# Reshaping a nanobody against a DUF721 protein

The target is a DUF721 domain-containing protein from Saprospiraceae.

Target sequence: MQGDNNRPLKEWLQVFAQSPQLRAKLYQTRIEKMWVELMGPVISGYTQRIKLDGHVLLLFIESSSLKSELTIMKENIRTLVNERLGEDFVTEVRVL

Starting nanobody, numbered sequentially like the target: DVQLVESGGGLVQPGGSLRLSCAASGRGSRIYAAGWFRQAPGKAREFVVAIGALGITNDAVSLEGRFTISRDNAKNTVYLQINSLRPEDTAVYYCASARTLFNISPEVMRNADYWGQGTLVTVSS

Modelled complex:
């Protein structure tokens, strides 16, 4: 009889995937990686930081004109990010 | 899933014009970035033009501005206006849609997530 640590990897991944805090951290990493693909190198170069705080995506943008344009597009950003994640995880986008 | 259906192809005389349409339908059928490619007989598929967020466009320089992309978000439709048609414009024209916003380079669009079946444009010689 084996101890508690003999669980299949699949079961551990399922527990991991069900944790909202761990999922948020994983999704933040994925969003950071996809950002250049979504925006292209020029626009992503004005992005100082991306943070996923719970279900809220925070975009720290170093250009006041770009902030205004991205604010107009918040719903497009939210929808597309969620499509790329495969889940309606992000509920709000804030451009800071 | 997004379905893209092109229309508006046909036979035209040199110097003529056509407007191609690409209608998106299906669940979650929002068009983010879209573009047009064409493929002449015996040739590789060629980038024509793309449109992204806020109406930003990327046009193939070799086509000399004769190809104009536009969109109507209310109809979920993308258009290609082709002017001053030449026999070398004879090709099947494909609509593509990528899940990007501002990144509409030919490489990104060639790897687009969704493609139409194509519409044939024939320019008489």

All structures and outcomes here are computed predictions, unverified by measurement.

## Trial 1

Q: Imagine changing the nanobody's threonine 100 to valine. Thr100, in the CDR3 loop, rests against target Glu37 and Leu38. How would affinity compare?

A: Predicted affinity is higher, and this becomes the parent sequence for further replacements. Val100 touches only target Leu38, and binder Arg99 stops packing against target Arg84. Exchanging a hydroxyl for a methyl probably suits the nonpolar leucine.

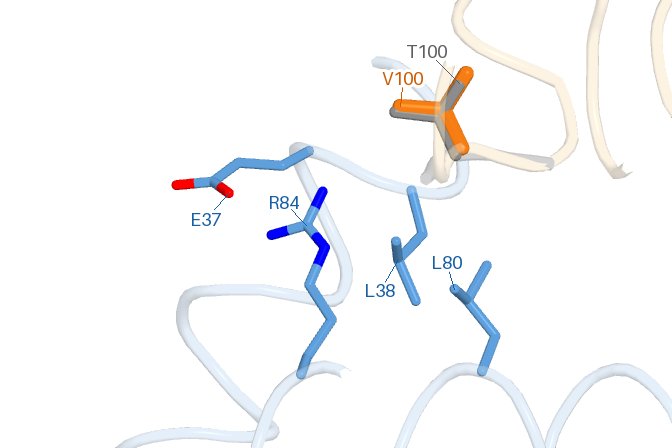
Threonine 100 (gray) to valine (orange), with target Glu37, Leu38, Leu80 and Arg84 (blue). Each close-up shows one of several predicted models, with close polar atoms joined by dashes; the text counts only contacts that most of the models share.

## Trial 2

Q: Is valine 100 to aspartate, beside target Leu38, positive, negative or null for affinity?

A: Strongly negative, by prediction. No reliable binding arrangement emerges. A carboxylate probably fits poorly against leucine and may repel target Glu37.

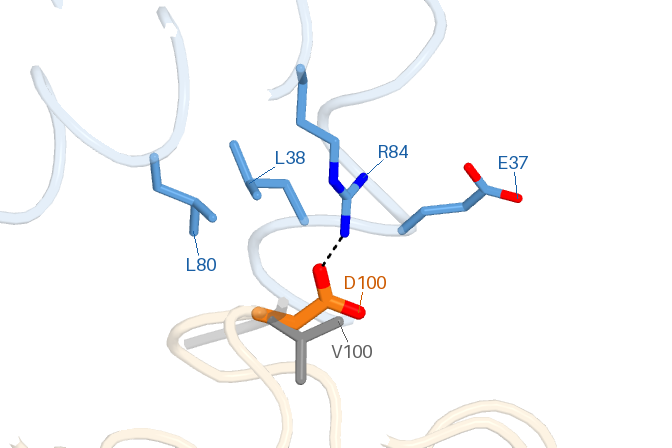
Valine 100 to aspartate, with target Glu37 and Leu38.

## Trial 3

Q: What do glycine 52 to asparagine, valine 100 to proline and phenylalanine 102 to leucine do to binding? Gly52, in CDR2, has no steady contact, and Val100 touches target Leu38. Phe102 meets target Met39, Ile43 and Met73, and its backbone hydrogen-bonds to that of Leu38.

A: They severely impair predicted binding, leaving no dependable pose. Proline may distort CDR3, although the three effects cannot be separated.

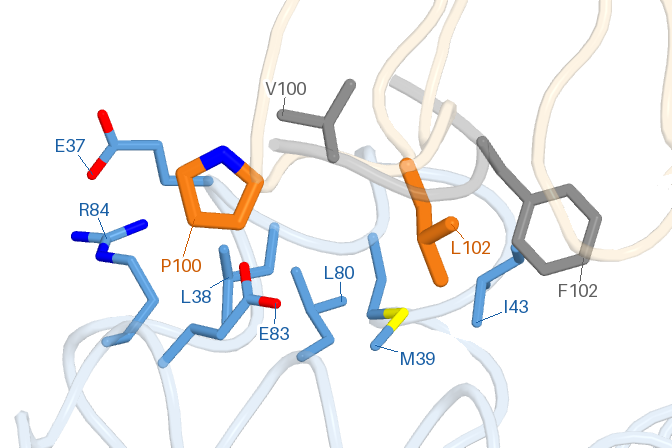
Phenylalanine 102 to leucine and valine 100 to proline, with target Leu38, Met39 and Ile43.

## Trial 4

Q: Should I expect leucine 101 to tyrosine and phenylalanine 102 to tyrosine to boost binding? Both residues touch target Met39 and Met73, and Leu101 also reaches target Ile77 and Leu80.

A: No, expect a steep decline. The nanobody's placement becomes uncertain, perhaps because this greasy patch accommodates neither the added bulk nor buried hydroxyls.

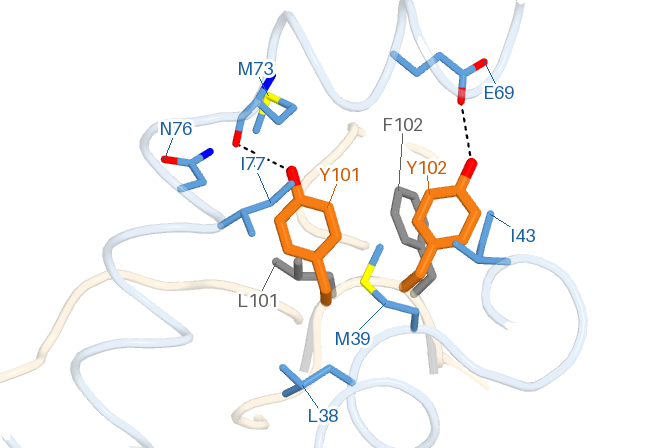
Leucine 101 and phenylalanine 102 to tyrosine, with target Met39, Met73 and Ile77.

## Trial 5

Q: Imagine leucine 101 to glycine, phenylalanine 102 to histidine and asparagine 103 to lysine. The first two cover the hydrophobic patch, while Asn103 lies against target Gly40 and hydrogen-bonds to the backbone of Glu37 and Leu38. How would affinity compare?

A: Predicted affinity is far lower, with no trustworthy complex. Nonpolar packing and hydrogen bonding probably suffer together.

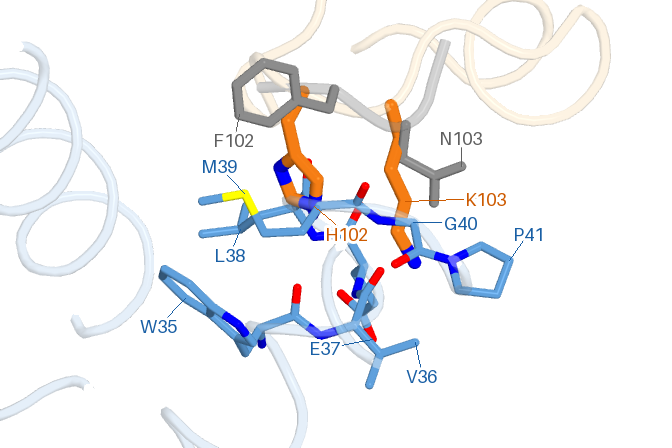
Phenylalanine 102 to histidine and asparagine 103 to lysine, overlaid on the parent pose with target Trp35 through Pro41.

## Trial 6

Q: How would you rate leucine 101 to methionine with phenylalanine 102 to isoleucine? Their present target partners include Ile77 and Met73, respectively.

A: Negative for predicted affinity. Both keep their backbone bonds to target Leu38. Met101 picks up packing with target Leu38 and Asn76 but loses Ile77, while Ile102 misses target Met73. Shape seems to matter even among hydrophobic side chains.

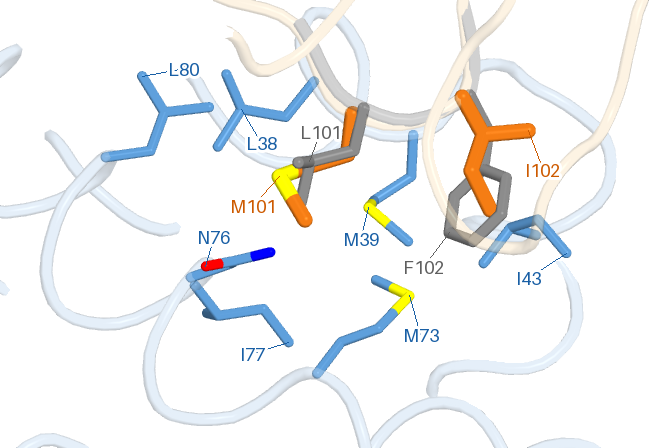
Leucine 101 to methionine and phenylalanine 102 to isoleucine, with target Met39, Met73 and Ile77.

## Trial 7

Q: What does asparagine 103 to glycine do to binding? Asn103 hydrogen-bonds to the target backbone at Glu37 and Leu38.

A: It greatly weakens modelled binding, and no convincing pose remains. Glycine removes the side-chain amide that likely grips target Glu37, and its flexibility may loosen the loop's backbone pairing.

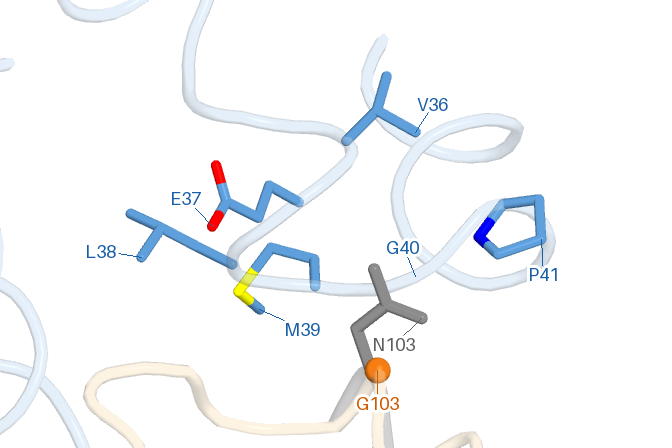
Asparagine 103 to glycine, with target Glu37, Leu38 and Gly40.

## Trial 8

Q: Should leucine 54 to methionine, leucine 101 to glutamine and phenylalanine 102 to tryptophan boost binding? Leu54, in CDR2, contacts target Glu69 and Met73; the others share target Met39 and Met73.

A: No, expect a large drop. The interface is unresolved, but a polar glutamine and a bulky tryptophan could each disrupt the hydrophobic center.

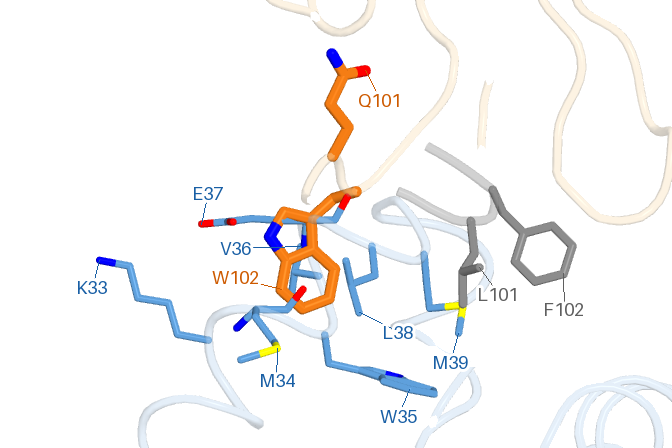
Phenylalanine 102 to tryptophan and leucine 101 to glutamine, overlaid on the parent pose with target Lys33 through Met39.

## Trial 9

Q: Imagine valine 100 to glutamine and phenylalanine 102 to serine. Valine touches target Leu38, and phenylalanine spans target Met39, Ile43 and Met73. How would affinity compare?

A: It is predicted to be lower. Gln100 only grazes the target, and Ser102 keeps its backbone bond but packs against target Met39 alone. Binder Tyr32 trades target Glu83 for Asn76, while binder Leu54 and Ile56 gain target Leu70 and Ile43, respectively. These additions apparently cannot offset the lost central packing.

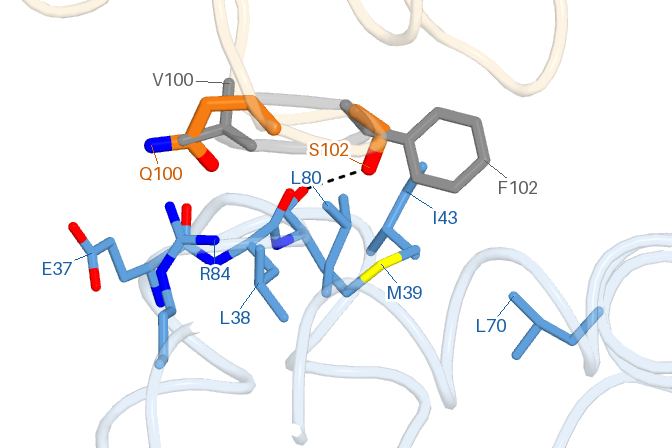
Phenylalanine 102 to serine and valine 100 to glutamine, with target Leu38, Met39 and Ile43.

## Trial 10

Q: Are tyrosine 32 to methionine, alanine 53 to methionine and phenylalanine 102 to leucine together positive, negative or null? Tyr32, in CDR1, touches target Leu80 and hydrogen-bonds to Glu83; Ala53 and Phe102 both contact target Met73.

A: Positive for predicted affinity, and all three enter the parent sequence. Met32 lies along target Asn76, Thr79 and Leu80, Met53 reaches target Met73 and Asn76, and Leu102 retains phenylalanine's partners. Binder Arg99 forms a salt bridge with target Glu83 and escapes the like charge of Arg84. Binder Leu101 and Asn103 add target Asn76 and Met39, respectively.

Broader packing and better charge pairing plausibly help, though no replacement can be credited alone. Leucine's acceptance at 102 suggests that trial 3 suffers from its other replacements.

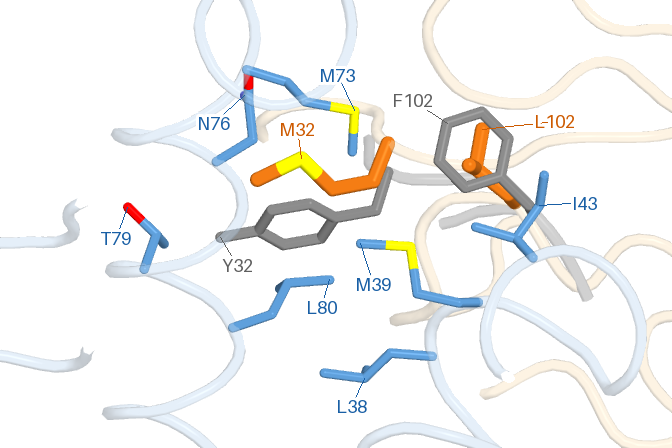
Phenylalanine 102 to leucine and tyrosine 32 to methionine, with target Met39, Met73, Asn76 and Leu80.

## Trial 11

Q: What do arginine 99 to tryptophan, valine 100 to tyrosine and asparagine 103 to histidine do to binding? Their present target partners include Glu83, Leu38 and Glu37, respectively.

A: They sharply impair predicted binding, leaving no credible arrangement. Tryptophan cannot form the salt bridge, and three rings may crowd the loop.

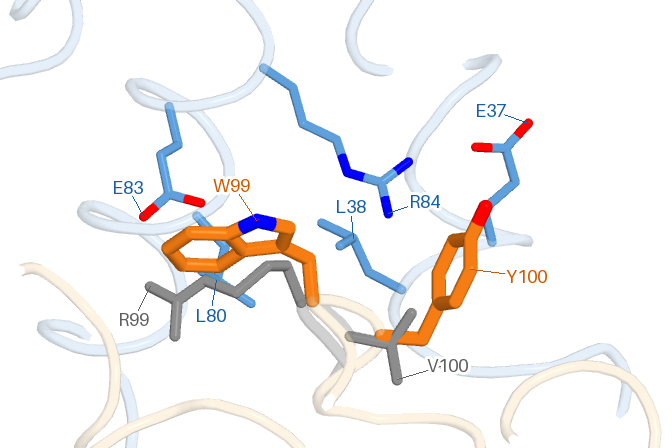
Arginine 99 to tryptophan and valine 100 to tyrosine, overlaid on the parent pose with target Leu38, Glu83 and Arg84.

## Trial 12

Q: Should I expect a boost from arginine 99 to aspartate, leucine 101 to methionine and asparagine 103 to glutamate? Arg99 pairs with target Glu83, Leu101 fills the hydrophobic patch, and Asn103 bonds to target Glu37.

A: No, expect much weaker binding. The nanobody finds no clear placement, possibly because the new carboxylates repel those two target glutamates.

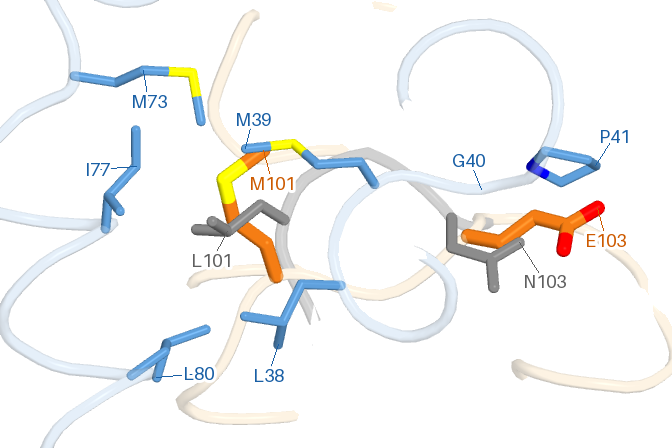
Leucine 101 to methionine and asparagine 103 to glutamate, overlaid on the parent pose with target Met39, Gly40 and Ile77.

## Trial 13

Q: Imagine leucine 54 to serine, leucine 101 to phenylalanine and leucine 102 to isoleucine. All three leucines touch target Met73. How would affinity compare?

A: Computed affinity is much lower, without a dependable complex. Serine offers less nonpolar surface, while a rigid ring and a shifted branch may spoil the central fit.

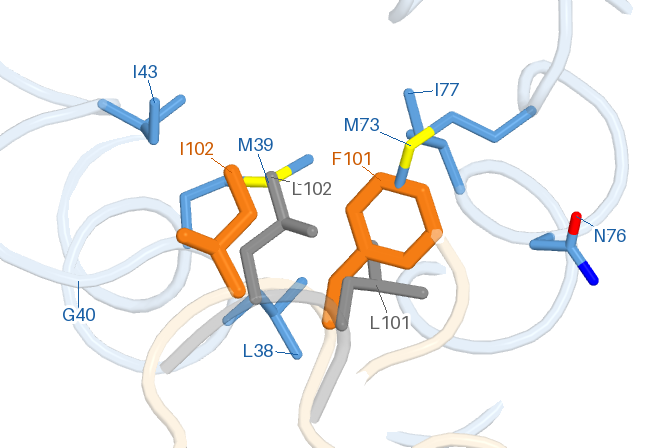
Leucine 101 to phenylalanine and leucine 102 to isoleucine, overlaid on the parent pose with target Met39, Ile43 and Met73.

## Trial 14

Q: How would you rate valine 100 to leucine with asparagine 103 to lysine? Val100 touches target Leu38, and Asn103 bonds to the adjoining target backbone.

A: Strongly negative for predicted affinity, with no settled pose. Given trial 7, losing asparagine is the likelier cause, though the larger leucine may contribute.

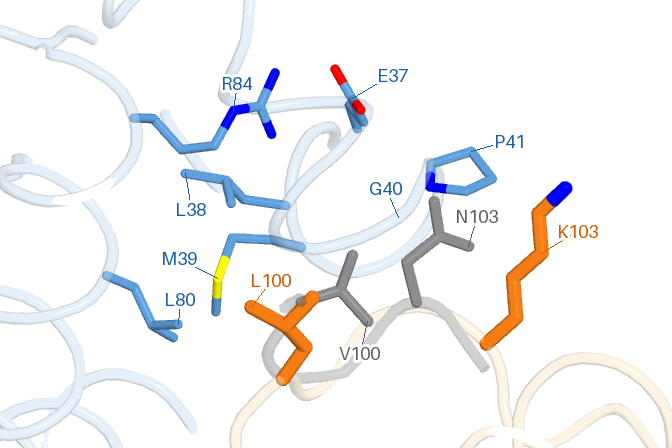
Asparagine 103 to lysine and valine 100 to leucine, with target Glu37, Leu38 and Gly40.

## Trial 15

Q: What do arginine 99 to methionine, leucine 101 to tryptophan and leucine 102 to tryptophan do to binding? Arginine pairs with target Glu83, and both leucines meet target Met39 and Met73.

A: Modelled binding deteriorates greatly, and contacts cannot be assigned reliably. Two indole rings probably overfill the patch, while methionine forfeits the salt bridge.

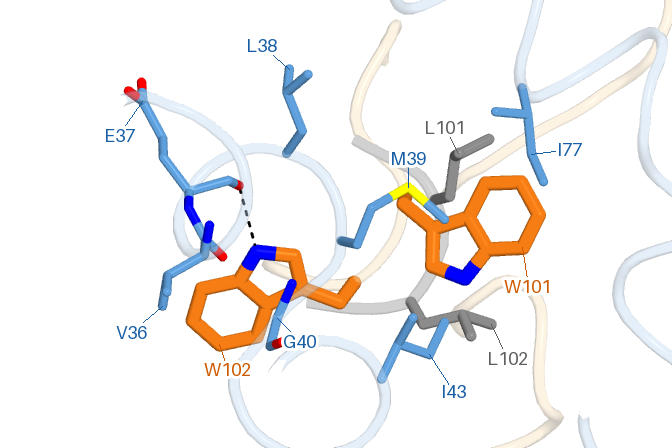
Leucines 101 and 102 to tryptophan, with target Met39, Ile43 and Ile77.

## Trial 16

Q: Should leucine 54 to isoleucine, arginine 99 to lysine and asparagine 103 to arginine boost binding? Their present target partners include Met73, Glu83 and Glu37, respectively.

A: No, expect a severe decline, with no well-defined interface. The first two replacements are conservative, so suspicion falls on the long arginine displacing a compact amide.

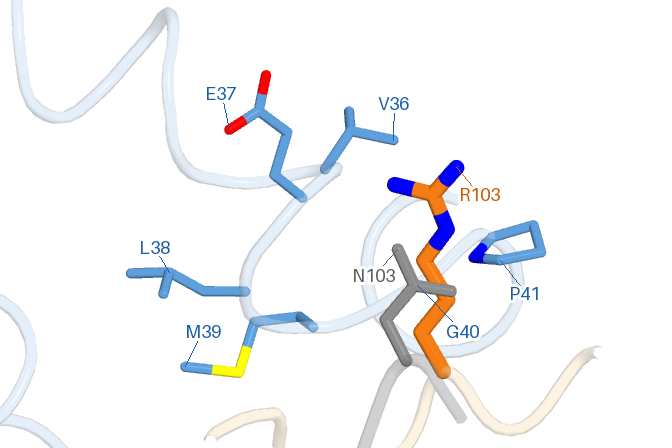
Asparagine 103 to arginine, with target Val36 through Pro41.

## Trial 17

Q: Imagine arginine 99 to histidine and leucine 101 to glycine. Arg99 pairs with target Glu83, and Leu101 nestles among target residues including Met39, Ile77 and Leu80. How would affinity compare?

A: Predicted affinity is far lower, and the pose is uncertain. Glycine presumably leaves a cavity, while the shorter, mostly neutral histidine makes a poor salt-bridge partner.

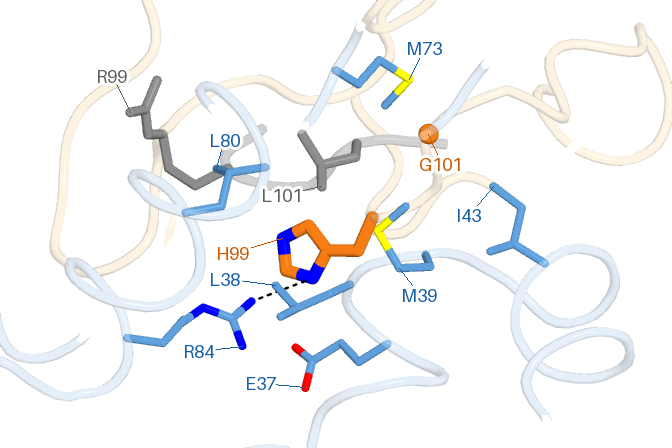
Leucine 101 to glycine and arginine 99 to histidine, with target Met39, Leu80 and Arg84.

## Trial 18

Q: Is glycine 28 to asparagine with methionine 32 to tyrosine positive, negative or null? In CDR1, Gly28 has no lasting target contact, while Met32 touches target Asn76, Thr79 and Leu80.

A: Positive for predicted affinity, and both join the parent sequence. Asn28 makes no steady contact either. Tyr32 touches target Asn76 and Leu80 without regaining its bond to Glu83. These contacts do not explain the gain.

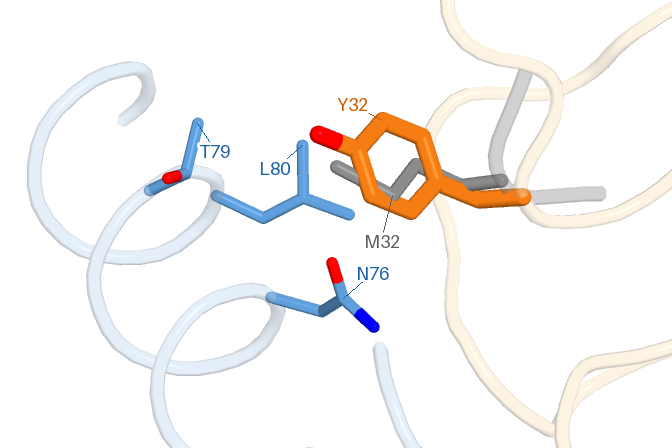
Methionine 32 to tyrosine, with target Asn76, Thr79 and Leu80.

## Trial 19

Q: What does asparagine 103 to glycine do to binding in this parent sequence? Asn103 retains its hydrogen bonds and rests against target Glu37, Met39 and Gly40.

A: It again drastically impairs predicted binding, leaving no reliable pose. The gains elsewhere apparently cannot substitute for this asparagine.

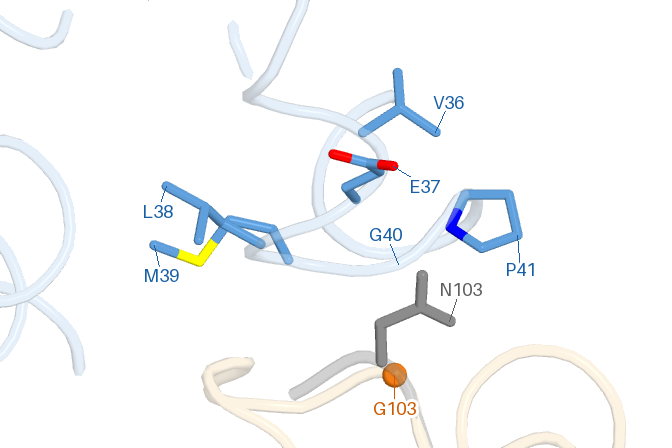
Asparagine 103 to glycine, with target Glu37, Met39 and Gly40.

## What this target wants

The best design comes from trial 18 and is predicted to bind far better than the start. It carries glycine 28 to asparagine, alanine 53 to methionine, threonine 100 to valine and phenylalanine 102 to leucine.

Final sequence: DVQLVESGGGLVQPGGSLRLSCAASGRNSRIYAAGWFRQAPGKAREFVVAIGMLGITNDAVSLEGRFTISRDNAKNTVYLQINSLRPEDTAVYYCASARVLLNISPEVMRNADYWGQGTLVTVSS

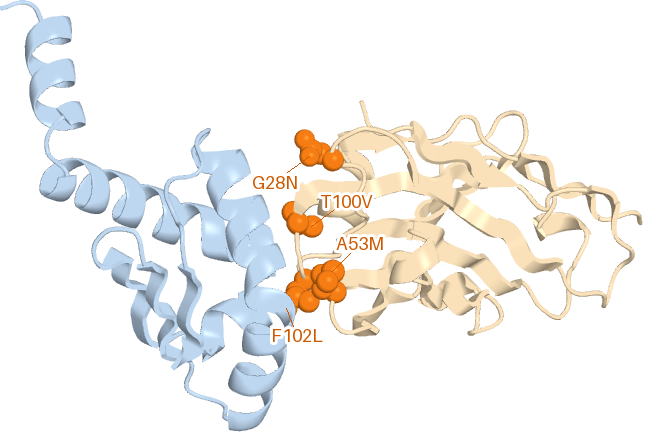
The final complex, with the target pale blue, the binder pale orange and side chains that differ from the start as orange spheres.

The predictions favor a CDR3 whose backbone at 101 to 103 hydrogen-bonds to target Leu38. They favor leucine at 101, among target Met39, Met73, Ile77 and Leu80, and leucine or phenylalanine at 102, against target Met39 and Ile43. Single replacements give the clearest support to small, nonpolar valine at 100 and to asparagine at 103.

Around that center, the favored design sets Arg99 against target Glu83 and lays Tyr32, Met53 and Leu54 along the target's helical surface from Glu69 to Leu80, though their separate contributions are untested. The predictions argue against aspartate at 100 and glycine at 103. Combined replacements also suggest avoiding charged residues at 103, glycine or aromatic rings at 101, and polar or oversized side chains at either 101 or 102.